# Reading the interface between a minibinder and sigma-70

A lone tryptophan sits in a loop at this site on RNA polymerase subunit sigma-70 from the Telluria group, beside helices bearing both oily and charged side chains. Here we compare mutants of an 86-residue minibinder against that surface. Every structure and outcome is computed, and none has been checked by experiment.

Target: MRNLPRHEVRMLLNQIARGDDTAAARLYAAYQPLVYGYVRAQVWDDPHAVEEIVSDTLLVAFRKADAYTGVSEFSTWLCGIARNKVADWRRHTGRRGKVIVEDPDAIDAAVAPGWGVLELIEERERGAALVECMDRLPDSQREALYWSAVEECGLEEVAARTGVPEGTVKSRLFHARRRVRECLERAFGGDFGGERNG

Starting binder: MTEEQKKAIIDLYEWNAKSADLNIDLMKAFDNGDDKLMEKINKKLKKNKKIIKELKKELKRAFGDEYDETLTQIHIALIIHDVFSS

The two are predicted to dock like this:
Amino acid sequence: MRNLPRHEVRMLLNQIARGDDTAAARLYAAYQPLVYGYVRAQVWDDPHAVEEIVSDTLLVAFRKADAYTGVSEFSTWLCGIARNKVADWRRHTGRRGKVIVEDPDAIDAAVAPGWGVLELIEERERGAALVECMDRLPDSQREALYWSAVEECGLEEVAARTGVPEGTVKSRLFHARRRVRECLERAFGGDFGGERNG
Amino acid sequence: MTEEQKKAIIDLYEWNAKSADLNIDLMKAFDNGDDKLMEKINKKLKKNKKIIKELKKELKRAFGDEYDETLTQIHIALIIHDVFSS
């Protein structure tokens, strides 16, 4: 499910404008899961920020309800607000434009196939590189990859969550994986590049 | 890191990886129309979700204020594994 009937959404928004807390709670309950899923996938590495961004998104929607024309589904309009809030969060945290910098002693064989999880966790520069590479993906590709890799969702569940056919999900995953792999390889070279200064 | 902390990380990562493998099997069962196998796999996935939930509690106990950062690092490892395994 994604949407209440449009007439019900308009009725609830009018009631919210008049201060009806029950209408606000109903609209929140209907749409909070959608907004949460989107924001969680985009802000996958900072779960504390997710709740704040979700609340801000719904607060903006309630306060600017007269801007909702009804041309698109309410869920589509709401995700537009959420995307703007995620972009604001990226700006405030300095994440946009961040590159892998600076530790000339950092190296990095990106050695996911040959390394245990404990070794991967100790490699802060590899983690920062993945975050940067994920941030460069289009939203739809990042969302597909997050649900598939982190939440272990199969193609059917990702398709249901994202509202597209399984074939589109397969295409999104293919491109996301390739882009992230290439991005990490550029950051660390073909032998994963840079040498560890040891 | 303490040995308890190392175990909490390894256990959570490995159980998430088991669920990833089950999802691969679920997609194969779906493509083959094997409804009986799909039901078996979905029951295992549901059971694994409960185990993963408990392992997150153990991770939180072992790491305290560092829990969210540590969980993020485990998620990073899972995405790297996915990207280089595909």

Each substitution is made in the working design, the best binder so far.

## Thr72 to Lys

Problem: Thr72, in the binder's third helix, rests against target Asp45. Does Lys here make the binder less sticky in the prediction?

Solution: Yes, less sticky, so Thr stays. Lys still touches Asp45 but forms no salt bridge, and the contacts don't explain the loss.

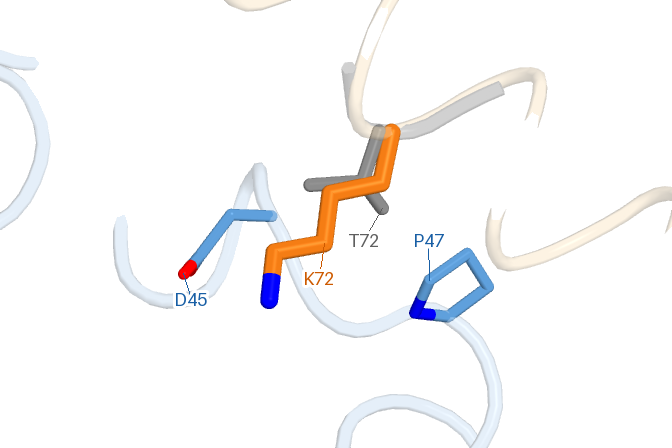
Thr72 to Lys, old side chain gray and new orange, with target Asp45 and Pro47 in blue. These views use one predicted model apiece and draw its polar contacts as dashes; the discussion ignores those that don't recur across predictions.

## Ala20 to Leu and Val83 to Leu

Problem: Ala20 has no steady target contact, while Val83 nestles against target Val180 and Arg181. With Leu at both positions, is predicted binding stronger?

Solution: No, far weaker, with no reliable bound arrangement. Extra bulk may crowd the interface or the binder's own fold, but either substitution could be responsible.

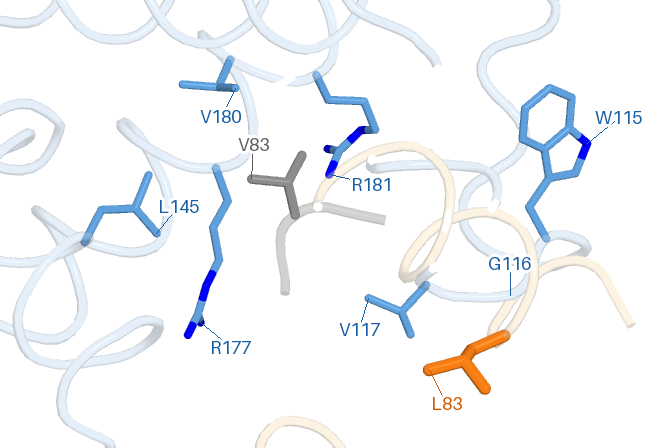
Val83 to Leu, overlaid on the earlier pose, with target Arg177, Val180 and Arg181.

## Leu78 to Asn

Problem: Leu78, in the third helix, only grazes target Ala149. Is modelled binding better with Asn, or not?

Solution: It is far worse, and the binder's placement becomes uncertain. Leu78 may support the binder's fold, a job poorly suited to polar Asn.

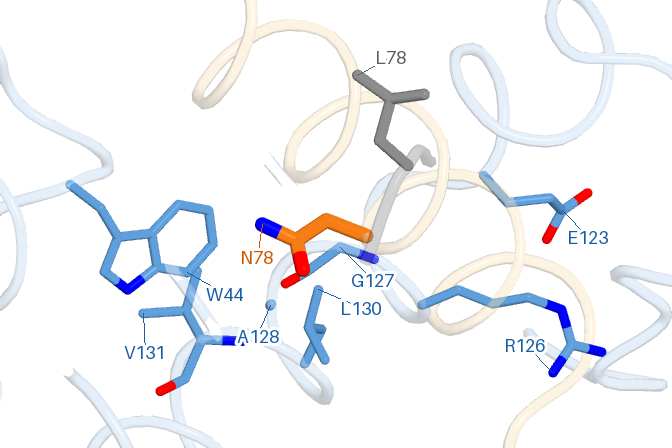
Leu78 to Asn, overlaid on the earlier pose, with target Trp44, Gly127 and Leu130.

## Ser86 to Arg

Problem: Ser86, the binder's last residue, hydrogen-bonds to target Arg177. Is Arg here predicted to be beneficial, detrimental or neutral?

Solution: Neutral, so Ser stays. The new Arg loses that bond and just brushes target Arg181, suggesting the tail contributes little.

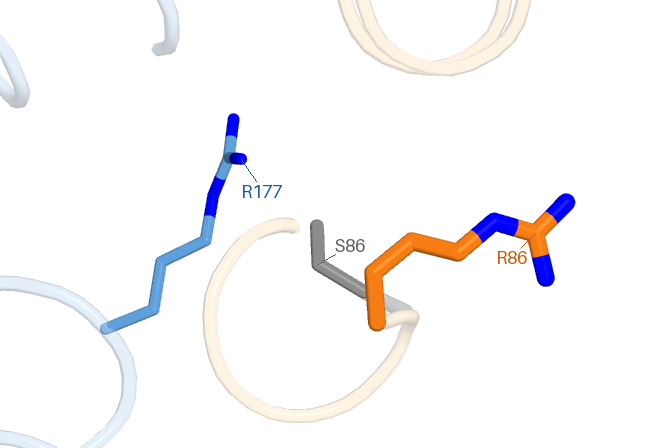
Ser86 to Arg beside target Arg177.

## Asp68 to Glu and Ile79 to Val

Problem: Along the third helix, Asp68 touches target Pro47, and Ile79 sits among target Trp44, Leu130, Met134, Leu145 and Val150. Do Glu68 and Val79 reduce predicted stickiness?

Solution: Yes, greatly, and no convincing complex emerges. The smaller Val may underfill a hydrophobic pocket, though this mutant cannot separate the two substitutions.

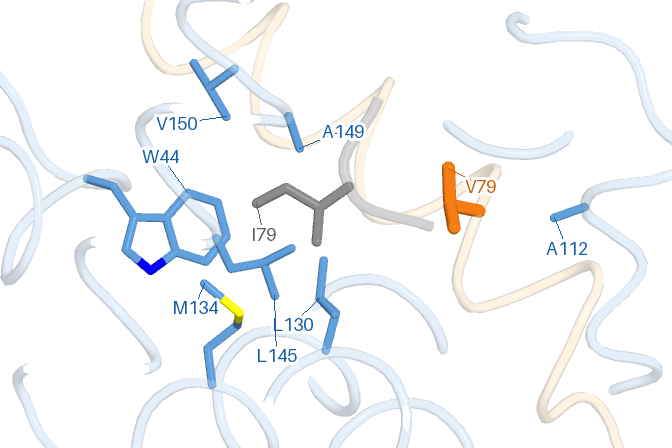
Ile79 to Val, overlaid on the earlier pose, with target Trp44, Leu130, Met134 and Leu145.

## Ile76 to Phe and Ile80 to Leu

Problem: These isoleucines, a helical turn apart, both touch target Leu130, and Ile76 also meets target Trp44 and Gly127. Do Phe76 and Leu80 make a stronger predicted binder?

Solution: No, a weaker one. Those contacts persist, and Phe also reaches target Asp45 and Val131. The pair may fit less comfortably despite touching more.

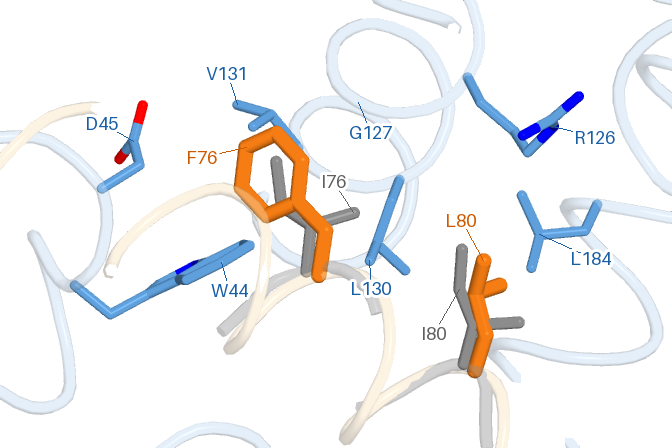
Ile76 to Phe and Ile80 to Leu, with target Trp44, Asp45, Leu130 and Val131.

## Asp68 to Glu and Asp82 to Phe

Problem: Asp68 touches target Pro47, while Asp82, late in the third helix, meets target Ala149 and forms a salt bridge with Arg177. Is predicted binding better with Glu68 and Phe82?

Solution: Better, yes, and both enter the working design. Glu68 adds target His48. Phe82 lies against target Leu145, Ser148, Ala149 and Arg177, with a backbone hydrogen bond to the arginine. Binder Ile24 and Ser85 also engage Arg177, while binder Met27 leaves target Leu155. Burying a ring plausibly outweighs the lost salt bridge, though neither substitution is tested alone.

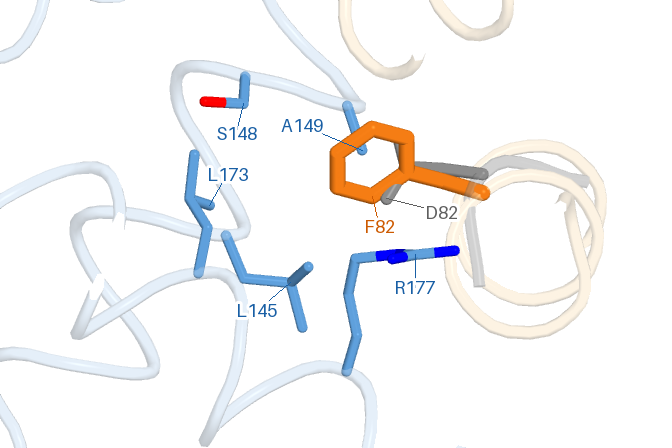
Asp82 to Phe, with target Leu145, Ser148, Ala149 and Arg177.

## Ile80 to Trp

Problem: Ile80 now contacts target Leu130 and Phe192. Which predicted label fits Trp: beneficial, detrimental or neutral?

Solution: Neutral, so Ile stays. Trp keeps Leu130 and trades Phe192 for target Arg126, Leu184 and Phe188. There seems to be room for bulk, but no reward.

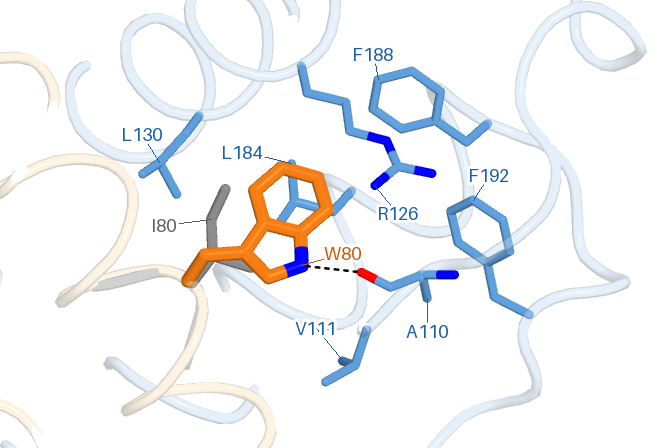
Ile80 to Trp, with target Arg126, Leu130, Leu184 and Phe188.

## Asn23 to Ser

Problem: Asn23, in the first helix, hydrogen-bonds to the target backbone at Ser148 and Cys153. Does Ser make the modelled binder less sticky?

Solution: No, about equally sticky, and Asn stays. The shorter Ser hardly reaches either partner, and binder Phe82 loses target Ser148, so these contacts look dispensable.

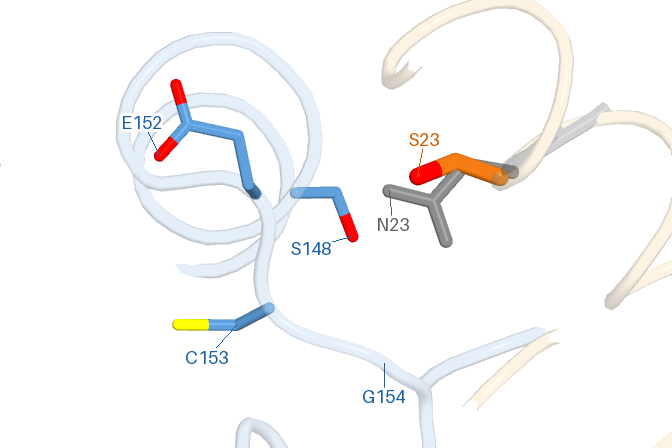
Asn23 to Ser near target Ser148 and Cys153.

## Met27 to Leu and Phe84 to Trp

Problem: Met27, in the first helix, touches target Lys170 and Leu173. Phe84, in the third, covers target Arg181, Leu184, Glu185, Phe192 and Gly193. Do Leu27 and Trp84 strengthen predicted binding?

Solution: No, it is equivalent, and neither is kept. Leu holds the same partners, Trp swaps Glu185 for target Pro113, and binder Ile80 gains target Leu120. Similar chemistry probably does similar work.

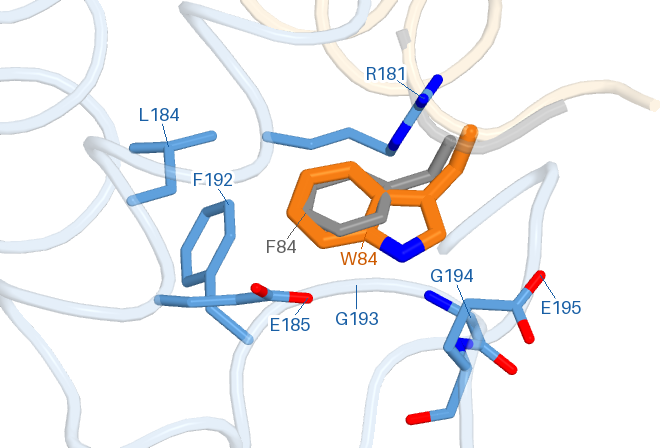
Phe84 to Trp, with target Arg181, Leu184 and Phe192.

## Lys6 to Tyr

Problem: Lys6, early in the first helix, leans on target Leu118. Is computed binding better with Tyr, or not?

Solution: It is essentially unchanged, so Lys stays. Tyr meets the same leucine, which a ring or lysine's carbon chain apparently covers equally well.

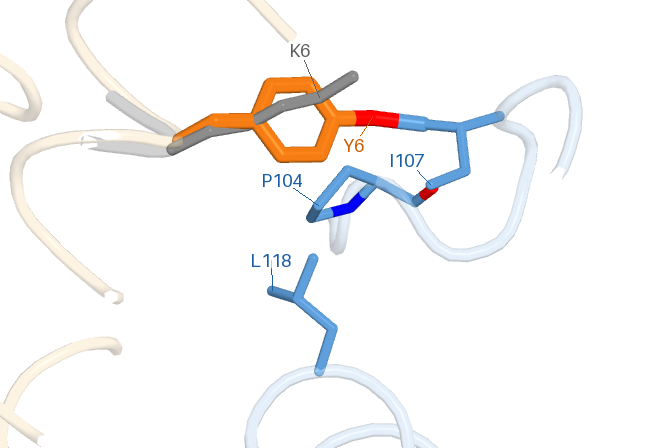
Lys6 to Tyr, with target Pro104, Ile107 and Leu118.

## Phe30 to Asp and Ile52 to His

Problem: Phe30, in the first helix, spans target Leu155, Glu166, Gly167 and Lys170. Ile52, in the second, touches target Glu152. Are Asp30 and His52 predicted to be beneficial, detrimental or neutral?

Solution: Neutral, and neither is kept. His retains Glu152. Asp keeps Leu155 and forms a salt bridge with Lys170, but sits near the like charge of Glu166, while binder Asp31 loses Lys170. Gains and losses may cancel.

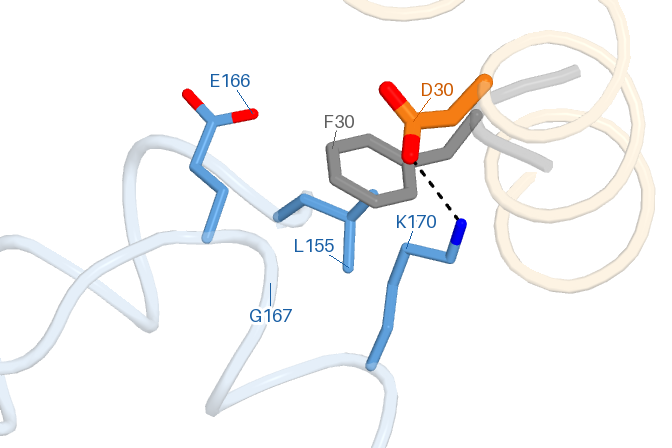
Phe30 to Asp, with target Leu155, Glu166 and Lys170.

## Ile76 to Val

Problem: Ile76 lies against target Trp44, Gly127 and Leu130. Does trimming it to Val lower predicted stickiness?

Solution: No, it is about the same, and Ile stays. Val reaches the same residues, so a smaller branched side chain seems sufficient.

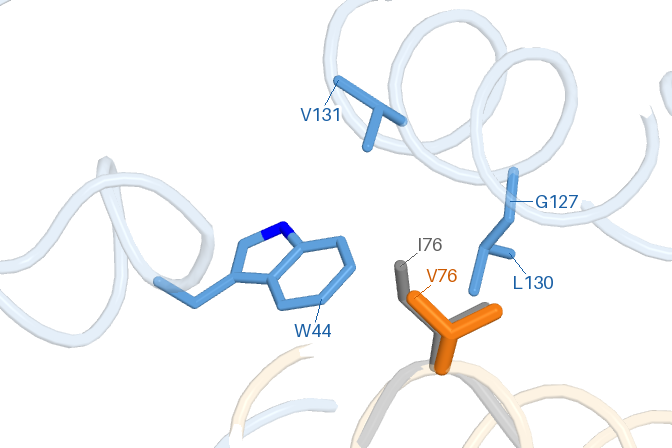
Ile76 to Val, with target Trp44, Gly127 and Leu130.

## Ala77 to Leu and Ile80 to Arg

Problem: In the working design's third helix, Ala77 lacks a steady partner and Ile80 meets target Leu130 and Phe192. Do Leu77 and Arg80 give a stronger modelled binder?

Solution: No, an equivalent one, and neither is kept. Leu reaches target Leu120 and Ile121, while Arg only skims target Leu120 and Leu130. Packing gained at one position may offset packing lost at the other.

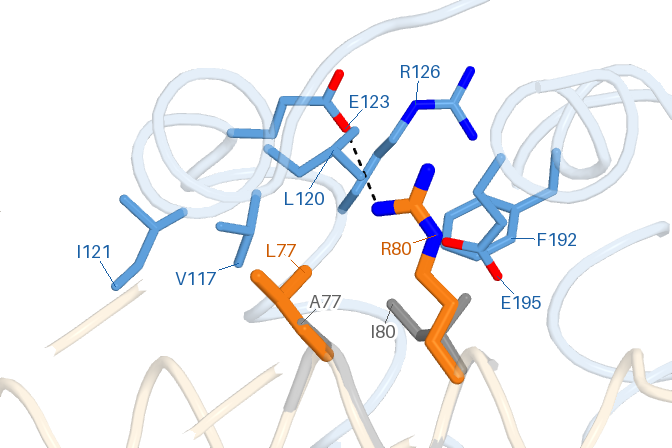
Ala77 to Leu and Ile80 to Arg, with target Leu120, Ile121 and Phe192.

## Asn23 to His and Phe30 to Tyr

Problem: Asn23 bonds to the backbone of target Ser148 and Cys153, and Phe30 covers the patch around target Gly167. Is predicted binding better with His23 and Tyr30?

Solution: Not better, just level, so neither is kept. His preserves those bonds, and Tyr adds one to the backbone of Gly167. That bond may merely replace one to water.

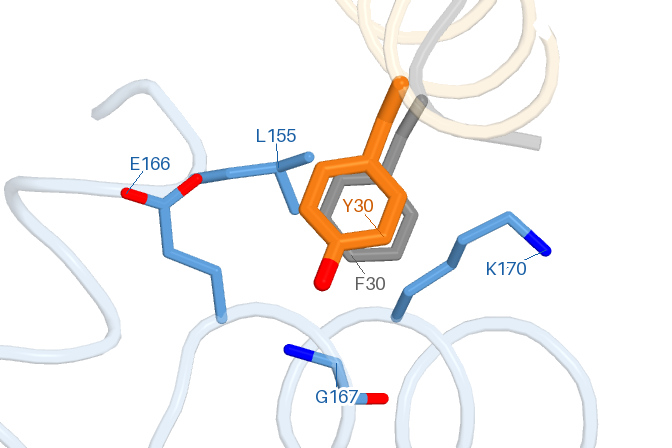
Phe30 to Tyr, with target Leu155, Glu166, Gly167 and Lys170.

## Lys49 to Phe

Problem: Lys49, in the second helix, touches target Glu152 and forms a salt bridge with Glu157. Is Phe expected to be beneficial, detrimental or neutral?

Solution: Neutral, and Lys stays. Phe makes only glancing contact with target Glu151. The lost bridge is probably worth little, as is common at protein surfaces.

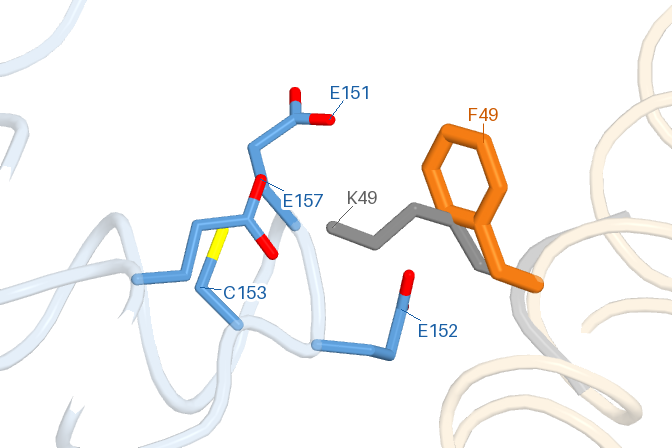
Lys49 to Phe, with target Glu151, Glu152 and Glu157.

## Met1 to Ile and Phe84 to Val

Problem: Met1, at the binder's tip, brushes target Leu118 and Glu122, while Phe84 covers the patch around target Leu184 and Phe192. Do Ile1 and Val84 reduce predicted stickiness?

Solution: No, it holds about level, and neither is kept. Ile has no steady partner and Val scarcely reaches target Arg181. The contacts don't explain why the lost packing costs so little.

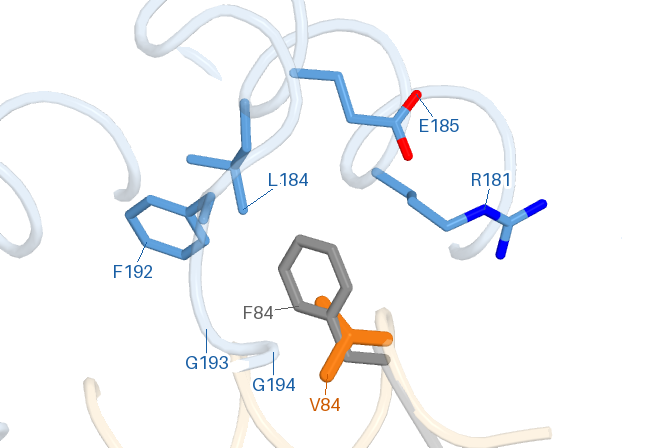
Phe84 to Val, with target Arg181, Leu184 and Phe192.

## Thr72 to Lys, alongside Glu68 and Phe82

Problem: Thr72 still rests against target Asp45. Does Lys give a stronger predicted binder than the present working design?

Solution: Yes, stronger, and Lys is kept. It again touches Asp45 without a salt bridge. Charge attraction might help, but the same substitution hurts the starting binder, so its effect appears to depend on the surrounding sequence. The contacts don't reveal how.

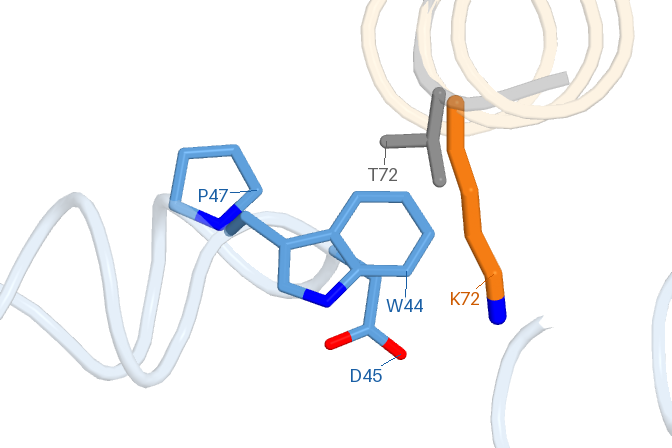
Thr72 to Lys, with target Trp44, Asp45 and Pro47.

## What this target wants

The best design overall carries Asp68 to Glu, Thr72 to Lys and Asp82 to Phe. Its predicted binding is far better than the starting binder's, and its interface is confidently modelled.

Final binder: MTEEQKKAIIDLYEWNAKSADLNIDLMKAFDNGDDKLMEKINKKLKKNKKIIKELKKELKRAFGDEYEETLKQIHIALIIHFVFSS

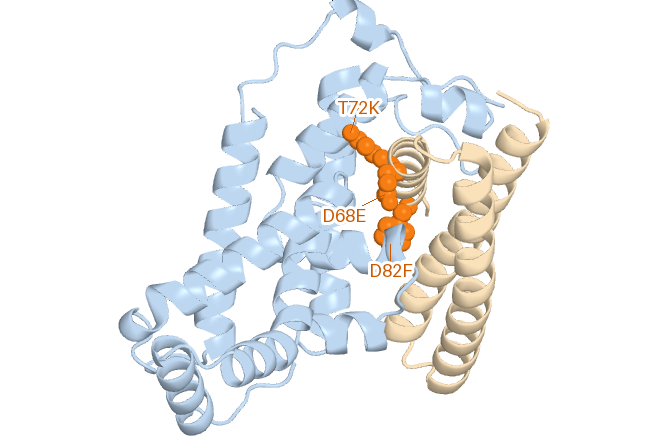
The final complex, target pale blue and binder pale orange, with binder Glu68, Lys72 and Phe82 as orange spheres.

The predictions favor a hydrophobic face on the binder's third helix. That means Ile or Val at 76 beside target Trp44, Ile79 in the pocket around target Met134, Val83 against target Val180, and Phe82 against target Leu145 and Arg177. Phe82 is favored together with Glu68, and Lys72 helps only in the design carrying that pair.

The binder's first helix adds packing, with Ile9 near target Leu118 and Phe30 near target Lys170. Binder positions 6, 23, 27, 30, 49, 80, 84 and 86 each accept other side chains with little predicted change, some as part of a pair.

The predictions disfavor polar Asn in place of Leu78, although that residue hardly meets the target. They also disfavor Leu20 with Leu83, Glu68 with Val79, and Phe76 with Leu80. Those pairs leave the blame uncertain, but the cautious course is to keep binder position 78 hydrophobic and to avoid shrinking 79 or enlarging 76 and 83.